# Mutating a minibinder against a DUF192 domain-containing protein

The target was a DUF192 domain-containing protein from Candidatus Komeilibacteria.

Target sequence: MLLLAVLVTACRQAPATITSVTVGLQTVRVTEARTLEEQAKGLAGVSELSWNQGMIFPFPDKSKRTFWMKGMKIPIDIIWIADDTVVGIERSAKVPSELVPDIALPRYTSPEPVNYVLEVRAGFADQFGILIGDAVSVR

Starting minibinder: VFDPDFFDPVYARRNARELLEAMRRAGFESDDEVFRRIMERLRKLAGKRHLTEEEFQEMVSLLLQLGERFYEYLERRERRRRQ

Here is the predicted structure of the unmutated complex.
């Protein structure tokens, strides 16, 4: 019994690919950005999102994370997630002017260490009443 | 999108120098004493050969504050140009 329980705990595996995220009562179909290259690209160049589309950024550990709007064509909400809980929300991060050099672009930093970040359509949090403390399920 | 370099100590001094240079090129002037002190402190930290952990954390905080102010300046300037 004890030995079997230890082996089960030690052998826990991460999900192979994330395809949906539920925040509160709202489910979002997501593209996963796992590699550094995918995460640096993010939603850059995307011209529209529906309310049920987004991008999930999983990280192997919890740390303060910094995001920006480099290459973005649409505004977004950035939702900061620690494990299964919303810990912060950046509402309607704006598309930067082309005249702003990269070093001057605003940086959005998570309010505490996070291991997931969810990028969704701007206004998502207000539209669906998403609040800090809401439950998150990553599938 | 994710910015992996911002909290990396290897790049902090480079980022500070680049921000200050971009501000100079844009003709950014601040008559706000708080931001003048931030610029002076950031310049001093970026010029040091070695930073303590506390100085590194201070540099990151100053970069965030100054970057936001400069972005607001550029955005306001762009809005006036279009009107």
């Amino acid at each position: 019994m004890l030995l079997l329980a230890v082996l089960v705990t030690a052998c826990r595996q991460a999900p192979a690919t994330i395809t949906s995220v539920t925040v509160g009562l709202q489910t979002v179909r997501v593209t996963e950005a796992r590699t550094l290259e995918e995460q640096a690209k993010g939603l850059a160049g995307v011209s529209e999102l529906s309310w049920n589309q987004g991008m999930i950024f999983p990280f192997p550990d919890k740390s303060k994370r910094t995001f920006w709007m480099k290459g973005m064509k649409i505004p977004i909400d950035i939702i900061w997630i620690a494990d299964d809980t919303v810990v912060g929300i950046e509402r309607s991060a704006k598309v930067p002017s082309e005249l702003v050099p990269d070093i001057a672009l605003p940086r959005y930093t998570s309010p505490e260490p996070v291991n997931y970040v969810l990028e969704v359509r701007a206004g998502f949090a207000d539209q669906f009443g998403i609040l800090i403390g809401d439950a998150v399920s990553v599938r | 999108v994710f910015d992996p370099d911002f909290f990396d100590p290897v790049y902090a001094r480079r980022n500070a120098r680049e921000l200050l240079e971009a501000m100079r090129r844009a003709g950014f002037e601040s008559d706000d004493e708080v931001f003048r002190r931030i610029m002076e402190r950031l310049r001093k930290l970026a010029g040091k050969r070695h930073l303590t952990e506390e100085e590194f954390q201070e540099m990151v905080s100053l970069l965030l504050q100054l970057g936001e102010r400069f972005y607001e300046y550029l955005e306001r300037r762009e809005r006036r140009r279009r009107q």

All structures and binding effects described here were inferred by computation, not observed in experiments.

1. Y71R produced a large predicted gain in affinity. In the binder's third helix, Tyr71 had rested against target Val100 and Pro106. Arginine kept those contacts, reached target Ala104 and hydrogen-bonded to its backbone. It probably suited this spot because its long stem can lie along nonpolar residues while its tip donates a hydrogen bond. This candidate became the parent.

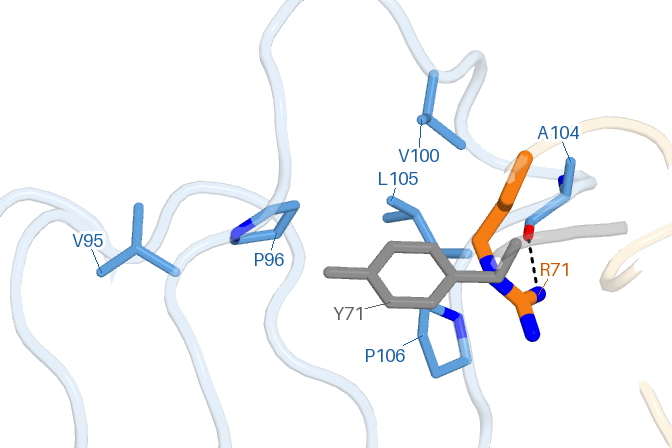
Y71R beside target Val100, Ala104 and Pro106, with the old side chain gray, the new one orange and target residues blue. Throughout, dashed lines are the polar contacts of just the one model drawn; the discussion ignores those that don't recur across predictions.

2. With D3Y+R71M+E78D, predicted affinity was much lower. No reliable binding arrangement emerged, so only the old contacts offered clues. Tyrosine could not reproduce the salt bridge from Asp3, in the binder's N-terminal loop, to target Arg107. Methionine lacked Arg71's hydrogen-bonding tip, and aspartate shortened the side chain touching target Leu99. The parent was kept.

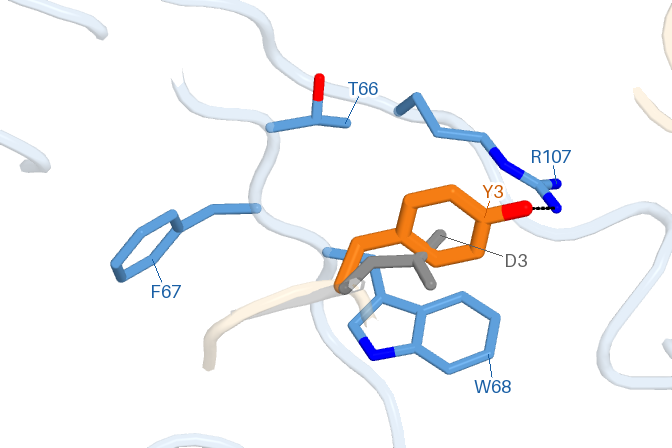
D3Y with target Thr66, Trp68 and Arg107.

3. V1H+F2V+F6W lowered predicted affinity and was dropped. Histidine at the binder's tip added hydrogen bonds to the backbone of target Ala40 and Lys70, and Trp6 touched the same residues as Phe6. Valine, however, could not reach target Leu36 and Arg65 as Phe2 had. Losing that ring may have outweighed the new bonds.

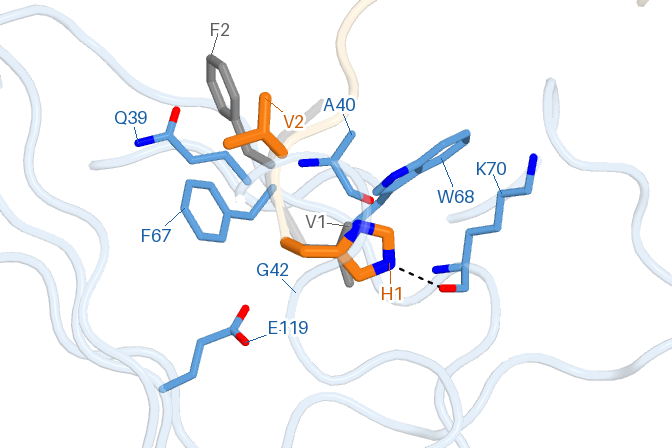
V1H and F2V among target Gln39, Ala40, Trp68 and Lys70.

4. V1I+N15T+E18T brought a large predicted loss, leaving the parent in place. Val1 had nestled against target Ala40, Lys41, Trp68 and Met72, while Asn15 and Glu18 in the binder's first helix touched target Ile103. The candidate could not be placed with confidence, so the cause stayed unclear, although threonine generally fits helices poorly.

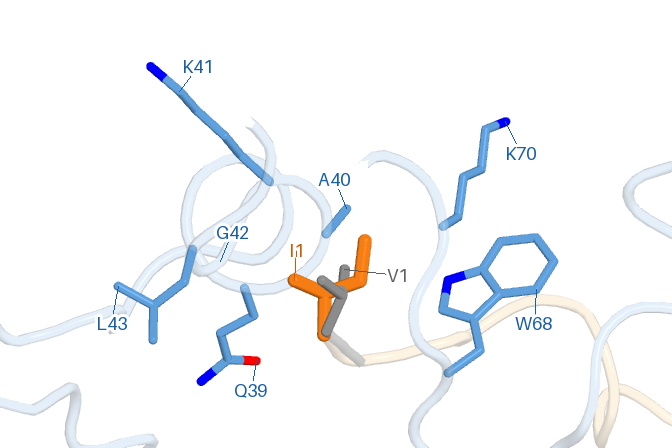
V1I near target Ala40, Lys41 and Trp68.

5. For D3S, predicted affinity was far lower. Serine preserved the backbone hydrogen bond to target Thr66 and still touched target Trp68, but the salt bridge to target Arg107 disappeared, along with some packing elsewhere. As a lone mutation, this strongly suggested that the negative charge mattered beyond the backbone pairing. Asp3 stayed.

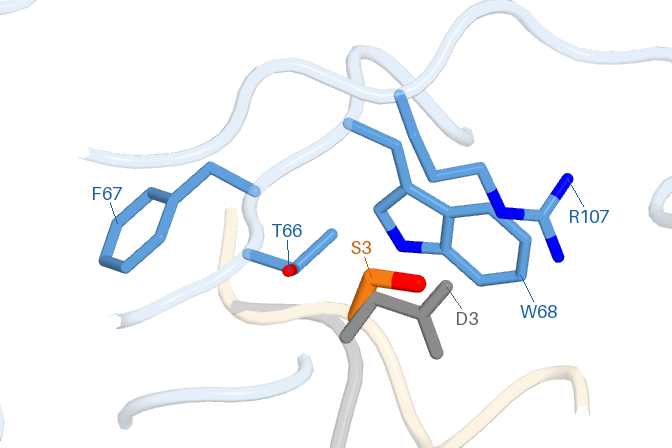
D3S with target Thr66, Trp68 and Arg107.

6. F6L+F7S+N15L gave a steep predicted loss and was set aside. In the binder's loop, Phe6 had leaned on target Ile103 and Arg107, and Phe7 on target Thr66. Neither smaller replacement held a steady contact, whereas Leu15 still met Ile103. The broad rings were probably needed to span the gap to the target.

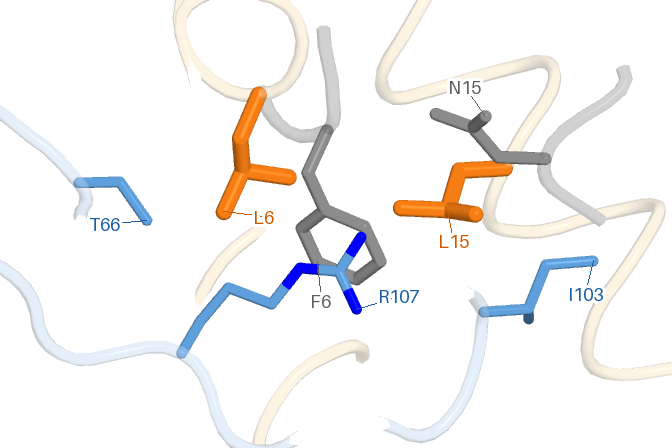
N15L and F6L near target Thr66, Ile103 and Arg107.

7. Predicted affinity after V1K+F2R+L74M was much lower. Lys1 and Arg2 formed extra hydrogen bonds, and Met74 extended the third helix's packing to target Leu99. Yet Arg2 put a positive charge close to target Arg65, where Phe2 had offered a neutral ring. Repulsion was a plausible contributor, and the parent remained.

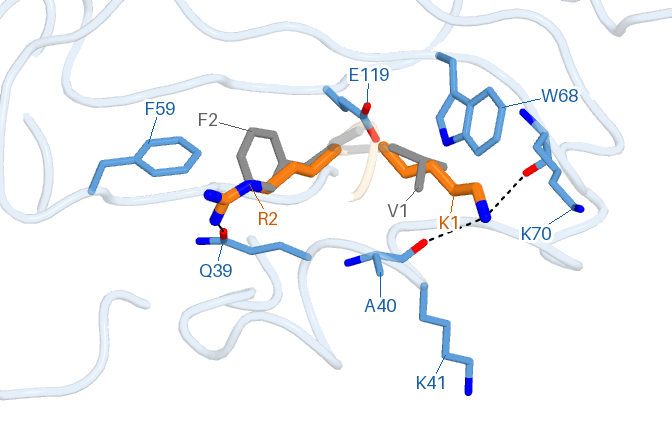
V1K and F2R among target Gln39, Ala40, Phe59, Trp68 and Lys70.

8. V1P+F2Y+D31E raised predicted affinity. Pro1 gave up valine's contact with target Ala40 and its backbone hydrogen bond to target Glu119, but picked up target Gly42 and Met69 and still paired with the backbone of Trp68. Tyr2 retained phenylalanine's contacts, and binder position 31 made no lasting contact either way. Proline's compact, rigid ring may have helped, though no mutation was isolated. All three entered the parent.

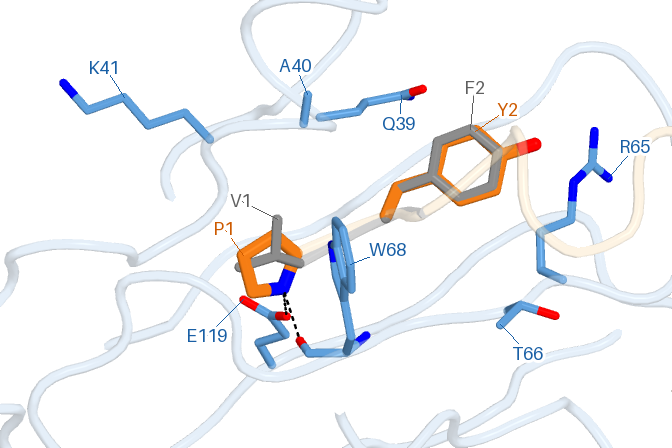
V1P and F2Y with target Gln39, Lys41, Arg65, Trp68 and Glu119.

9. Y2F+F6L+N15L led to a large predicted loss and went no further. Phe2 matched tyrosine's contacts, and Leu15 touched target Ile103 as asparagine had. Leu6 only grazed target Arg107, and binder Phe7 slipped off target Thr66. Weaker loop packing was a likely factor, but F6L and N15L had again appeared together and could not be separated.

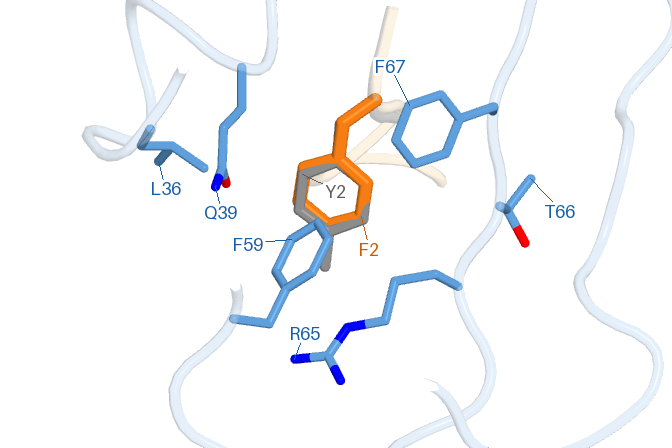
Y2F beside target Leu36, Gln39, Phe59, Arg65 and Phe67.

10. With P4Y+L63F+G67A, predicted affinity was higher. Tyr4 took over proline's contact with target Leu36. In the binder's third helix, Phe63 reached target Ile103, which leucine had not steadily touched, and Ala67 settled against target Ala104, which glycine had merely brushed. Fuller nonpolar packing and alanine's preference for helices could both have contributed. The three mutations were carried forward together.

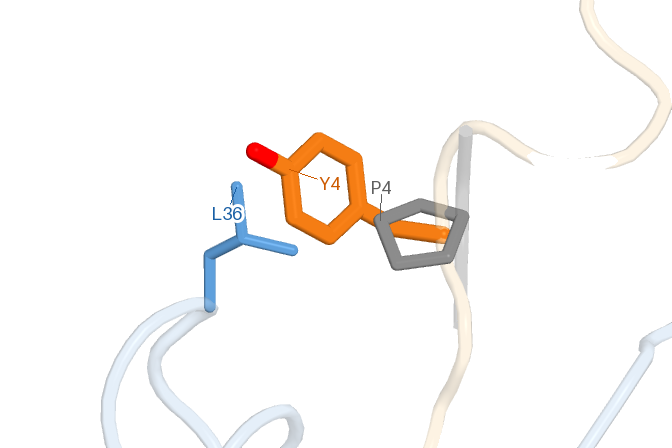
P4Y next to target Leu36.

11. D3Y+A67Y+F70L cut predicted affinity sharply, and the parent stood. No trustworthy complex was obtained. The candidate removed the charge facing target Arg107, put a bulky ring where binder Ala67 met target Ala104, and shrank binder Phe70, which had covered target Pro101 and Ala104. Given D3S, the missing charge might have sufficed, but crowding was also possible.

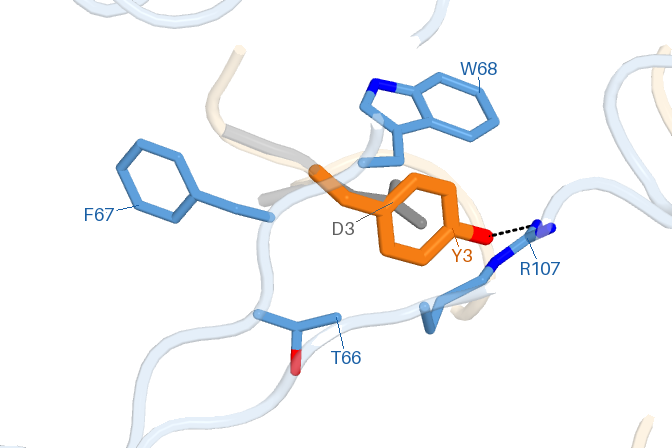
D3Y with target Thr66, Phe67, Trp68 and Arg107.

12. A22Q left predicted affinity about the same. In the binder's first helix, alanine had only skimmed target Pro101 and Ile103, while glutamine packed against both. The added contact brought no clear benefit, perhaps because a flexible, polar side chain gains little on a nonpolar patch. Ala22 was retained.

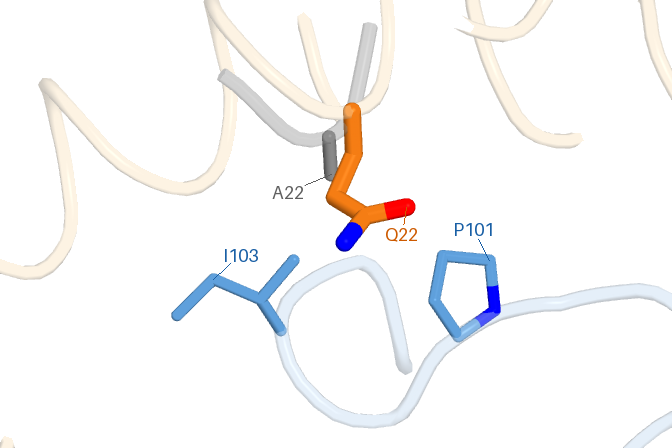
A22Q beside target Pro101 and Ile103.

13. Y2D+D3E+F7L resulted in a heavy predicted loss and was discarded. The binder's loop changed partners: Asp2 left the site around target Phe59 and Phe67 and took over Asp3's bonds to target Thr66 and Arg107. Glu3 paired with target Lys70 instead, Leu7 lost phenylalanine's contact with target Thr109, and Pro1 lost its backbone bond to target Trp68. Salt bridges apparently could not compensate for this displacement.

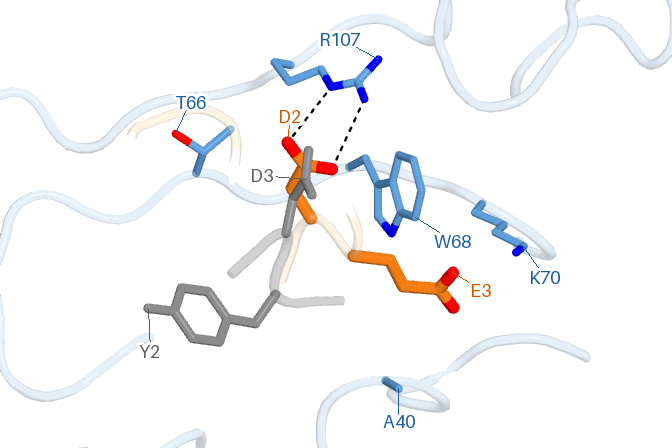
Y2D and D3E near target Thr66, Trp68, Lys70 and Arg107, with the old binder laid onto the new pose.

14. L64F+L74T+E75Q made predicted affinity much lower, so the parent was unchanged. All three lay in the binder's third helix. Position 64 remained only marginally in touch with target Arg107, and Gln75 lost glutamate's faint contact with target Leu99. The clearest difference was that Thr74 scarcely reached target Val100, where leucine had packed. A shorter, more polar side chain probably covered that spot poorly.

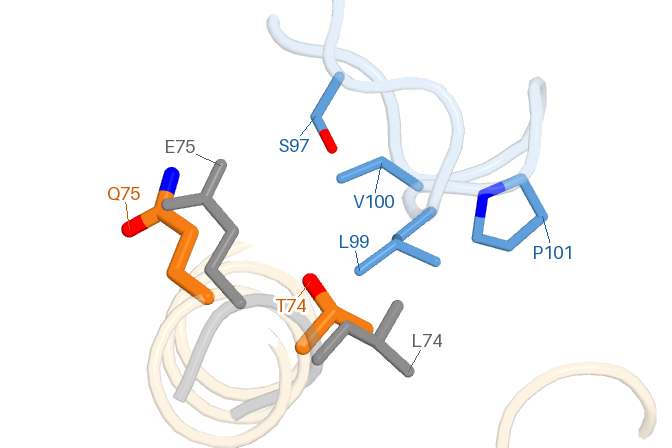
L74T and E75Q near target Leu99, Val100 and Pro101.

15. For P1Y+Y2V+R71V, the predicted loss was large, and none was kept. The binder shifted: Tyr1 occupied Tyr2's former site against target Phe59, Arg65 and Phe67, while Val2 displaced binder Asp3 from target Thr66 and Trp68. Val71 also lacked arginine's hydrogen bond to target Ala104. The slippage suggested that the site favored an aromatic ring even when a different position supplied it.

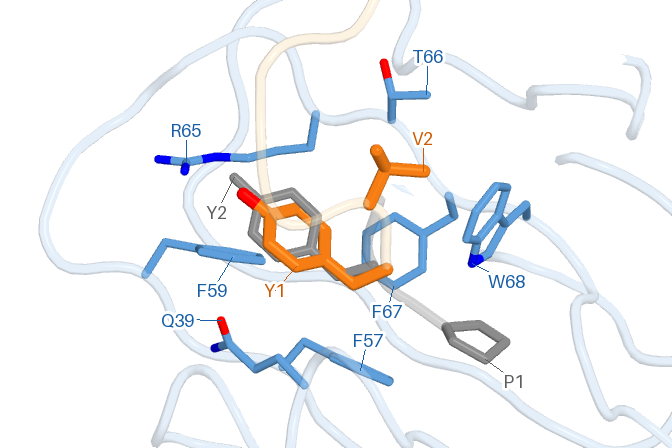
P1Y and Y2V among target Gln39, Phe59, Arg65, Thr66, Phe67 and Trp68.

16. E78A made no clear difference to predicted affinity. Near the end of the binder's third helix, alanine touched target Leu99 just as glutamate had, implying that the charge added little there. A hydrogen bond also appeared between binder Tyr2 and target Arg65, without evident benefit. The parent kept Glu78.

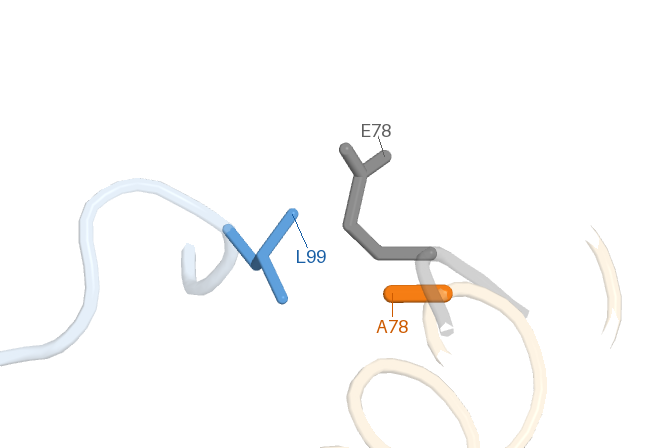
E78A next to target Leu99.

17. Under Y2D+F6W+E78Y, predicted affinity was far lower. Trp6 and Tyr78 maintained their predecessors' contacts. Asp2 held its backbone bond to target Gln39 this time, but lost tyrosine's packing against target Leu36 and Arg65. A small, charged group beside target Phe59 and Phe67 was the likeliest weakness, although tryptophan's effect remained unresolved. The candidate was not adopted.

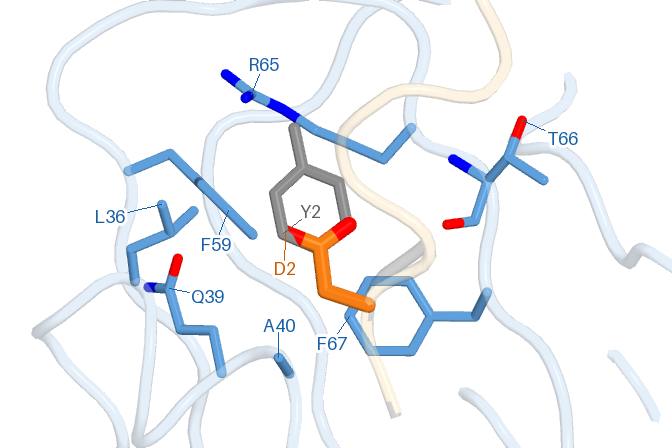
Y2D beside target Leu36, Gln39, Phe59, Arg65 and Phe67.

18. Q57E yielded essentially unchanged predicted affinity. This position in the binder's third helix had no persistent target contact as either glutamine or glutamate, so the added charge presumably had no partner to attract or repel. Gln57 remained in the parent.

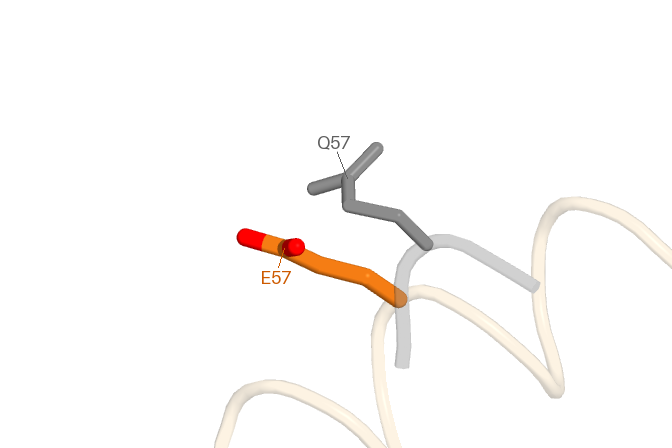
Q57E, with no target residue close enough to be drawn.

19. R71A caused a predicted loss. Alanine still touched target Val100, but gave up both the packing against target Pro106 and the hydrogen bond to the backbone of target Ala104. Together with Y71R, this suggested that arginine's reach and polar tip were useful here. Arg71 was kept.

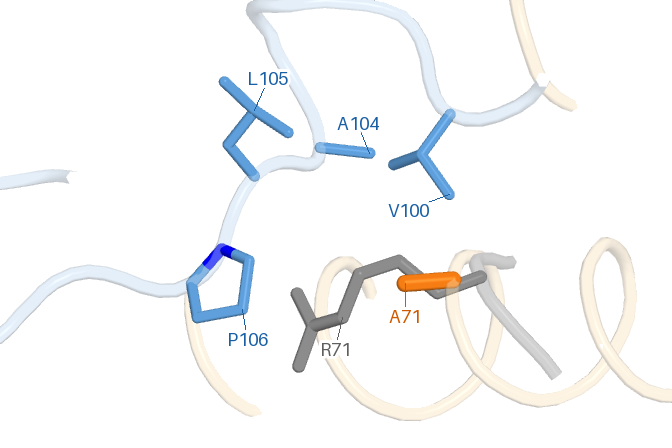
R71A with target Val100, Ala104 and Pro106.

The best design overall was candidate 10, carrying V1P+F2Y+P4Y+D31E+L63F+G67A+Y71R. Its predicted affinity was much higher than that of the starting minibinder, and its interface was modelled with confidence.

Final minibinder: PYDYDFFDPVYARRNARELLEAMRRAGFESEDEVFRRIMERLRKLAGKRHLTEEEFQEMVSLFLQLAERFREYLERRERRRRQ

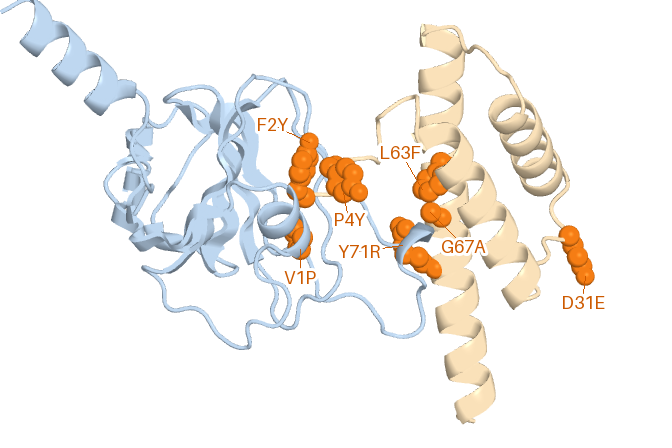
The whole final complex, with the target pale blue, the binder pale orange and side chains that differ from the start as orange spheres.

The predictions favored a binder that held this target in two places. In the first, the N-terminal loop formed backbone hydrogen bonds with target Trp68, Gln39 and Thr66. The preferred pattern was a compact residue such as proline at binder position 1, an aromatic ring at 2 against target Phe59, Arg65 and Phe67, and aspartate at 3 facing target Arg107. Phenylalanines at binder positions 6 and 7 extended the packing over target Thr66, Arg107 and Thr109.

In the second, the binder's helices covered the largely nonpolar stretch from target Leu99 to Pro106. Arg71 had the clearest support, combining packing with a hydrogen bond to the backbone of target Ala104. Around it, the predictions favored binder Phe63, a small Ala67, Phe70 and Leu74, though these were only tested in combinations. Binder positions 22, 57 and 78 tolerated the single substitutions tried.

The predictions argued against removing Asp3's charge, shortening Arg71, placing small or charged residues at position 2, or shrinking the rings at 6 and 7. Extra contacts alone did not ensure a predicted gain, especially when they came at the expense of these anchors.